# How a nanobody fits the loop and helix of ClpS

The nanobody in this study covers a surface of the bacterial ATP-dependent Clp protease adapter protein ClpS where a loop lies beside a helix. The loop offers acidic side chains and exposed backbone, while the helix mixes polar and hydrophobic side chains.

ClpS sequence: METIDNAATARLSDPRPRATGDDAERGPGRDEGVAIAPAKPKLKRPPLYRVILLNDDYTPMEFVVEVLERFFSMNRDKATQVMLAVHTQGKGVCGIYPRDIAETKAAQVNQCAKEHQHPLLCEVEPAQDDEE

Starting nanobody: QVQLVETGGGLVQAGGSLRLSCAASGNISDILILGWFRQAPGKQRELVAAILRDGGTIYADSVKGRFTISRDNTKGSVYLQMNSLKPEDTAVYYCAALLEPPSGKKKLYWGRGTQVTVSS

Here is the predicted structure of the unmutated complex.
């Protein structure tokens, strides 16, 4: 008659999905002392994202270089190399950051392009740490 | 509207030198960047060196100190002096011109390429 062996996992009257099942409701900060780390999962770094520029036929090349210098701290030599990669490969990587930072930088670039009436687009995509 | 013709490729021993030339013809007044890219088998085409209209030069890290780009300002020709060649420099070398005309649409032109082979 004991259907609840993992005491933490009461499933019943309580909303124990809980259970140990998904421990969100028993989050560590709440009943912390007994959390058992299972066998350590594969180590994961924080998710990282690439910020990329997409090629277009009309944004002036000097504008692209200035954006790379200003928002990604490139010197002119590197910024020009990335701008050439955008043209020759259709897109170029501006940098790799945690998601919040990557999204902020893409938004800054896109706003700057709108303000100067250029069609330049800057996007964020996952870096490939978790797909290969 | 721009044609690019490369010459000067060939076979050379490691440590040797070659000089590539690229003749640009056609509507060359709008060329903003003129330079060299290379593609080894199985790899993406990559920048080697370029020269901007204002005379500024750019080099890939792998060739700095060994290669020198120069331009004849009156003819739209560009040259690549390649010294201290290594087997990993083996590739097809392409001349490229990036135009930015005042009325707008950017255009990138490529030559047909010239083979450079560096033997050990």
């Amino acid at each position: 008659m004991e259907t609840i062996d993992n005491a933490a996992t009461a499933r019943l009257s309580d909303p124990r999905p809980r259970a140990t099942g998904d421990d969100a409701e028993r989050g560590p900060g709440r009943d912390e002392g007994v959390a058992i780390a299972p066998a350590k999962p594969k180590l994961k770094r924080p998710p990282l994202y690439r910020v990329i520029l997409l090629n277009d036929d009309y944004t002036p090349m000097e504008f692209v270089v200035e954006v790379l210098e200003r928002f990604f701290s490139m010197n002119r030599d590197k910024a020009t190399q990335v701008m050439l990669a955008v043209h020759t490969q259709g897109k170029g990587v501006c940098g790799i950051y945690p998601r919040d930072i990557a999204e902020t930088k893409a938004a800054q670039v896109n706003q700057c392009a709108k303000e100067h009436q250029h069609p330049l687009l800057c996007e964020v995509e996952p870096a490939q740490d978790d797909e290969e | 509207q721009v044609q690019l013709v490369e010459t000067g490729g060939g076979l050379v021993q490691a440590g040797g030198s070659l000089r590539l030339s690229c003749a640009a013809s056609g509507n060359i007044s709008d060329i903003l960047i003129l330079g060299w890219f290379r593609q080894a088998p199985g790899k993406q085409r990559e920048l080697v060196a370029a020269i901007l209209r204002d005379g500024g030069t750019i080099y890939a890290d792998s060739v700095k100190g060994r290669f020198t780009i120069s331009r004849d300002n009156t003819k739209g020709s560009v040259y690549l002096q390649m010294n201290s060649l290594k087997p990993e420099d083996t590739a097809v070398y392409y001349c490229a011109a990036l135009l930015e005309p005042p009325s707008g649409k950017k255009k990138l032109y490529w030559g047909r390429g010239t083979q450079v082979t560096v033997s050990s």

All structures and binding outcomes described here are computational predictions, not measurements. Each mutant is compared with the parent, the best design so far. Numbering is sequential along each chain and follows no antibody scheme.

## CDR3 along the ClpS loop, and its surroundings

The first mutant has arginine in place of Glu100, a residue in the nanobody's third binding loop (CDR3) that rests against ClpS Pro60 and hydrogen-bonds to the backbone of Met61. Predicted affinity decreases sharply, and no reliable bound arrangement emerges. A carboxylate can accept a hydrogen bond from a backbone amide, whereas arginine's side chain cannot, which may explain the loss.

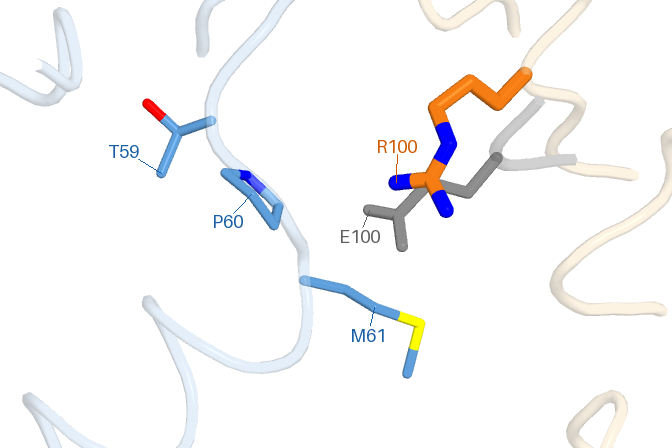
Arginine (orange) in place of Glu100 (gray), with ClpS Thr59, Pro60 and Met61 in blue. Here and below, any dashes link polar atoms that lie close in one sampled model; a bond that most other predictions lack is treated as absent in the text.

Next come valine in place of Ile58 and asparagine in place of Lys106. The CDR2 isoleucine touches ClpS Thr80 and Gln81; the lysine hydrogen-bonds to the target backbone at Asp56, Asp57 and Thr59 and lies against Asp57, Tyr58 and His87. The pair is predicted to be harmless, and the parent stays. Valine keeps both helix contacts, and asparagine still bonds to ClpS Asp57 and Thr59, suggesting that lysine's long reach is dispensable.

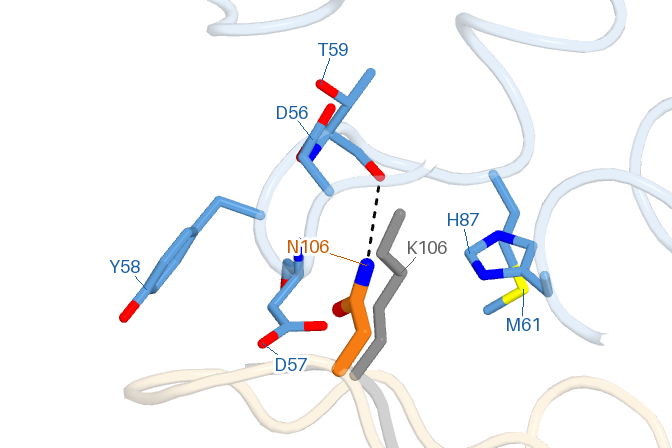
Asparagine in place of Lys106, beside ClpS Asp56 through Thr59 and His87.

Serine in place of Leu99 alters a CDR3 residue with no consistent target contact. Predicted affinity is essentially unchanged, and the substitution is not kept. Serine finds no partner either, as expected of a side chain outside the interface.

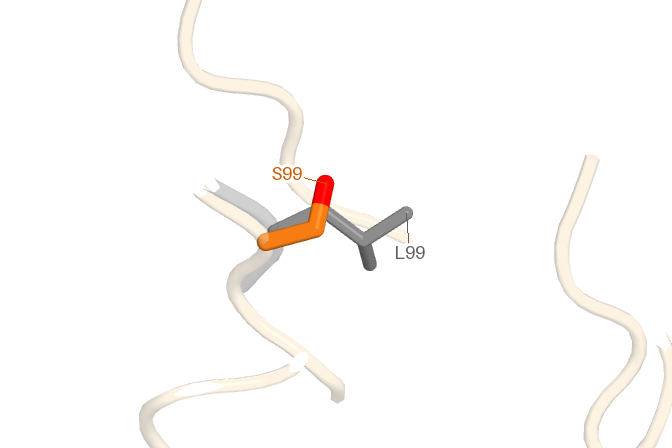
Serine in place of Leu99, with no ClpS residue near enough to show.

Another mutant combines isoleucine in place of Leu32, which meets ClpS Met61 from CDR1, with tyrosine in place of Gly104, which grazes ClpS Tyr58. It underperforms the parent in silico. Isoleucine retains its contact, tyrosine only brushes target Asp57 and Tyr58, and nanobody Leu98 gains a contact with ClpS Met83. These contacts do not explain the decline. Losing glycine's flexibility might, but neither substitution is tested alone.

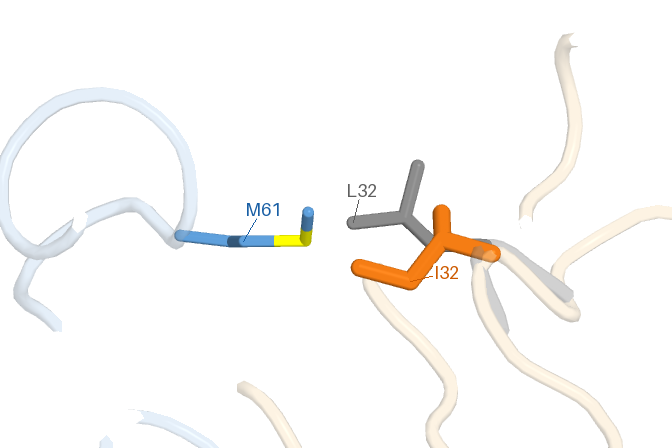
Isoleucine in place of Leu32, next to ClpS Met61.

Arginine in place of Lys106 preserves the charge of the residue that spans the target loop and His87. This substitution is predicted to weaken binding. Arginine hydrogen-bonds to ClpS His87 but gives up the bond to Asp56 and the packing along the loop, while nanobody Leu98 loses touch with the histidine. The broad guanidinium group probably fits this junction less well.

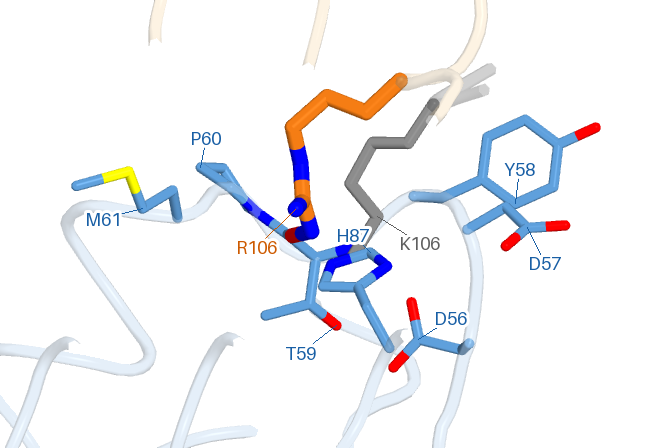
Arginine in place of Lys106, with ClpS Asp56 through Met61 and His87.

## Facing the end of the ClpS helix

Serine in place of Leu99 returns, now with valine in place of Leu108. The former leucine has no regular partner, and the latter sits against ClpS His87 and Thr88. Predicted affinity increases greatly, and this mutant becomes the parent. Valine keeps both contacts, serine skims ClpS Met61, and nanobody Lys106 gains packing against target Thr59. Since serine alone makes little difference, the compact valine probably drives the gain by letting CDR3 settle, although the two may cooperate.

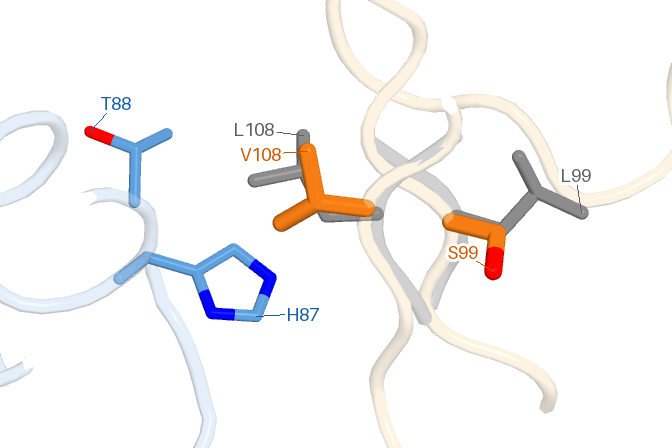
Valine in place of Leu108 and serine in place of Leu99, with ClpS His87 and Thr88.

The new parent receives leucine in place of Ala50 and proline in place of Lys107, residues that lightly touch ClpS Leu84 and His87, respectively. Together they are expected to hurt binding severely, and the complex cannot be modelled with confidence. Leucine could crowd the helix, or proline could distort the CDR3 backbone; their effects cannot be separated.

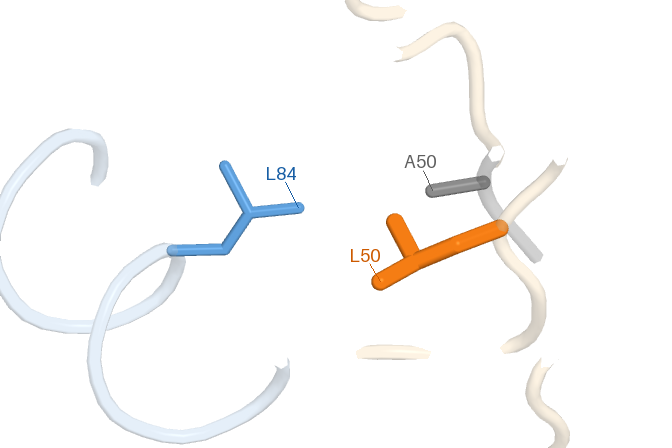
Leucine in place of Ala50, near ClpS Leu84.

## Hydrogen bonds to the ClpS backbone

Arginine in place of Glu100 is tried in this parent too, where glutamate still engages ClpS Pro60 and the Met61 backbone. It is predicted to be very harmful. Arginine makes no lasting contact with the target, consistent with the loss of a polar anchor.

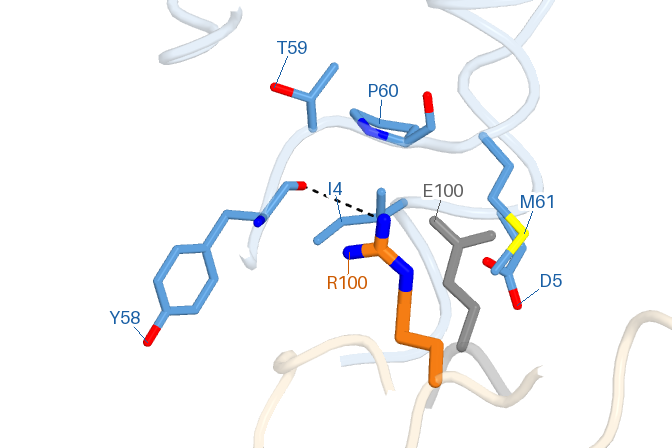
Arginine in place of Glu100 near ClpS Thr59, Pro60 and Met61, with the parent overlaid on the mutant's pose.

Asparagine in place of Lys106 now appears alone, replacing a residue that bonds to the target loop and touches ClpS Asp57, Tyr58, Thr59 and His87. Predicted affinity holds steady, and lysine stays. Asparagine keeps the bonds to the target backbone at Asp57 and Thr59, which appear sufficient with this small side chain, even though nanobody Leu47 and Tyr59 lose contacts with ClpS Gln81.

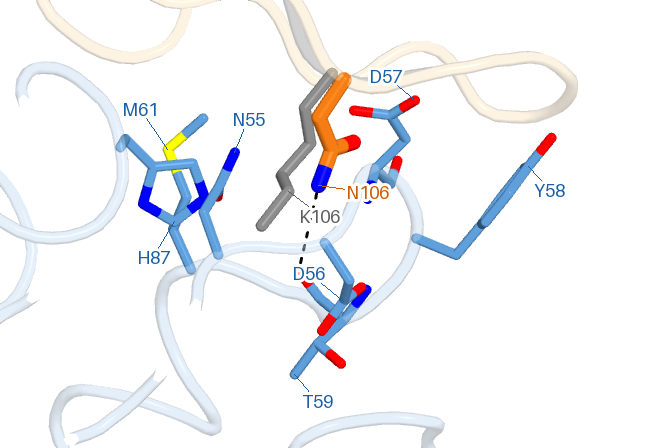
Asparagine in place of Lys106, alongside ClpS Asn55 through Thr59 and His87.

## Along the face of the helix

Tyrosine in place of nanobody Ile58 enlarges a side chain that, in this parent, lies against ClpS Asp77, Thr80 and Gln81. Predicted affinity decreases. The ring reaches the first two but loses the glutamine, suggesting that a smaller aliphatic group follows the helix better.

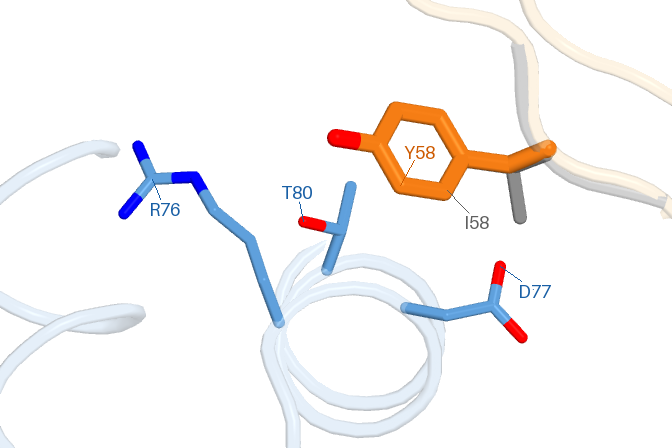
Tyrosine in place of Ile58 near ClpS Arg76, Asp77 and Thr80, with the parent overlaid on the mutant's pose.

Tyrosine in place of Val108 changes the residue nestled against ClpS His87 and Thr88. The mutant underperforms by a wide margin in silico. Only the histidine contact survives, and the ring is probably too large for this site.

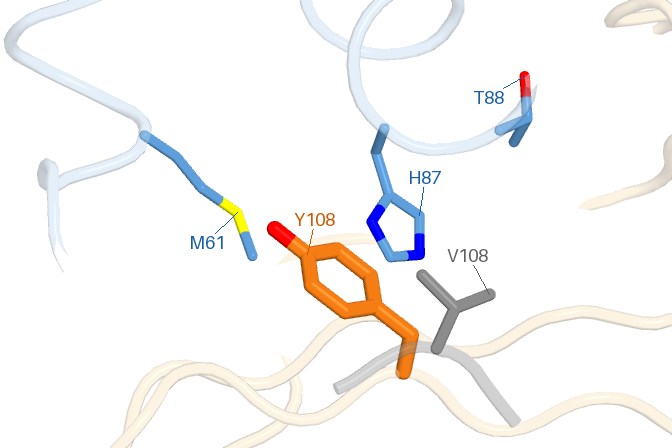
Tyrosine in place of Val108, with ClpS Met61, His87 and Thr88.

The next mutant has valine in place of both Leu32, now only grazing ClpS Met61, and Tyr59, which makes a backbone hydrogen bond with ClpS Gln81. It is expected neither to help nor to hurt, and is not retained. Val32 rests against the methionine, Val59 scarcely reaches the glutamine, and nanobody Glu100 loses its packing against target Pro60. Small gains and losses may cancel.

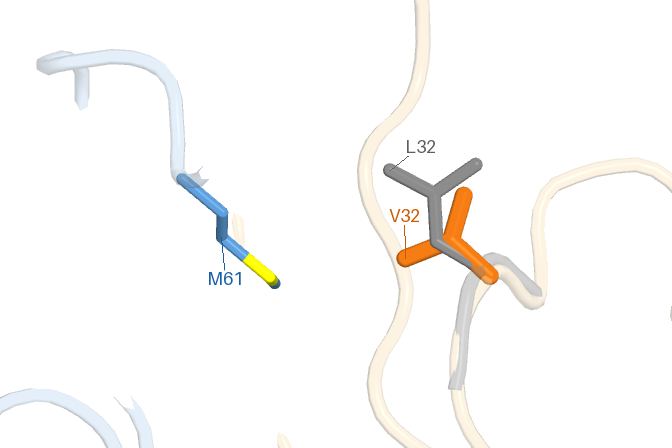
Valine in place of Leu32, beside ClpS Met61.

## From ClpS Met61 across to the helix

Tyrosine in place of Ile58 is now paired with phenylalanine in place of Glu100. The original residues contact ClpS Asp77, Thr80 and Gln81, and ClpS Pro60 and Met61, respectively. The combination is predicted to weaken binding greatly. Tyrosine touches and hydrogen-bonds to target Gln81, phenylalanine meets Pro60 without bonding to Met61, and nanobody Lys106 loses packing against ClpS Thr59. Tyrosine alone costs less, so replacing glutamate probably adds to the damage.

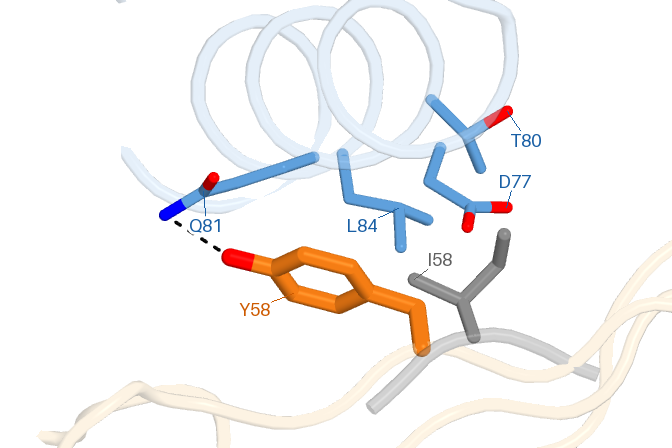
Tyrosine in place of Ile58, with ClpS Asp77, Thr80, Gln81 and Leu84.

Asparagine in place of Glu100 puts a shorter, neutral side chain at the contact with ClpS Pro60 and the Met61 backbone. Predicted affinity decreases steeply. Asparagine touches the methionine but forms no hydrogen bond, so polarity alone seems insufficient without glutamate's reach or charge.

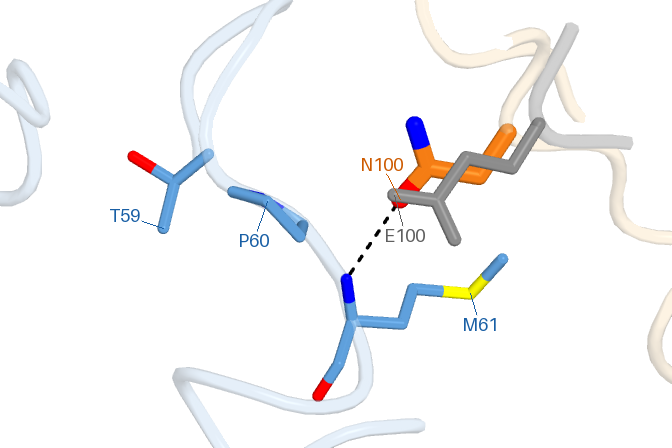
Asparagine in place of Glu100, near ClpS Thr59, Pro60 and Met61.

Phenylalanine in place of Leu98 alters a CDR3 residue lying against ClpS Met61 and His87. It is predicted to be helpful and is carried forward. The ring keeps both contacts and adds target Leu84 and Thr88, although nanobody Ile58 loses ClpS Asp77. The larger hydrophobic surface probably fills space that leucine leaves open.

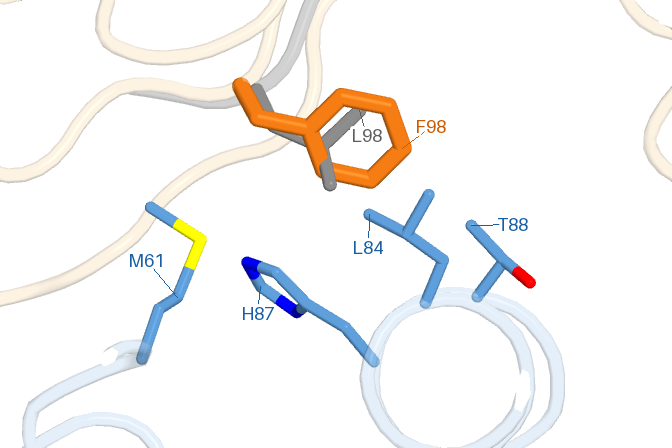
Phenylalanine in place of Leu98, among ClpS Met61, Leu84, His87 and Thr88.

## The whole interface

The best design carries Phe98, Ser99 and Val108. It far outperforms the starting nanobody in silico, and its interface is modelled with confidence.

Final nanobody: QVQLVETGGGLVQAGGSLRLSCAASGNISDILILGWFRQAPGKQRELVAAILRDGGTIYADSVKGRFTISRDNTKGSVYLQMNSLKPEDTAVYYCAAFSEPPSGKKKVYWGRGTQVTVSS

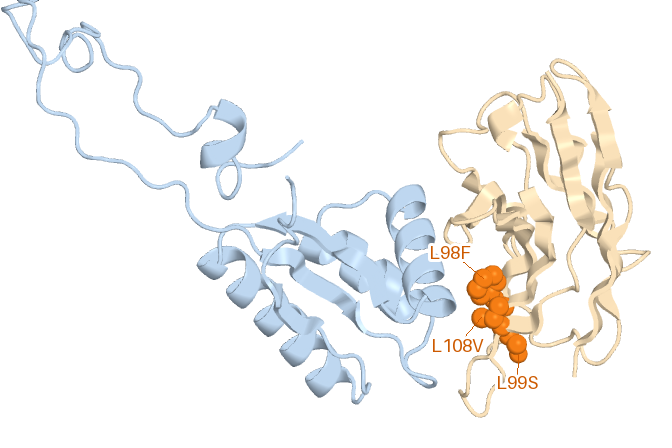
The final complex, with ClpS in pale blue, the nanobody in pale orange and the substituted side chains as orange spheres.

The predictions favor a binder with glutamate at 100 to bond to the ClpS Met61 backbone, phenylalanine at 98 to bridge that methionine and the helix, and compact valine at 108 beside ClpS His87. Lysine or asparagine at 106 suits the target loop, and isoleucine or valine at 58 suits the helix, which nanobody Ile33, Phe37, Leu47 and Trp110, all left unvaried, also cover. The predictions disfavor replacing Glu100, putting arginine at 106, and placing tyrosine at 58 or 108.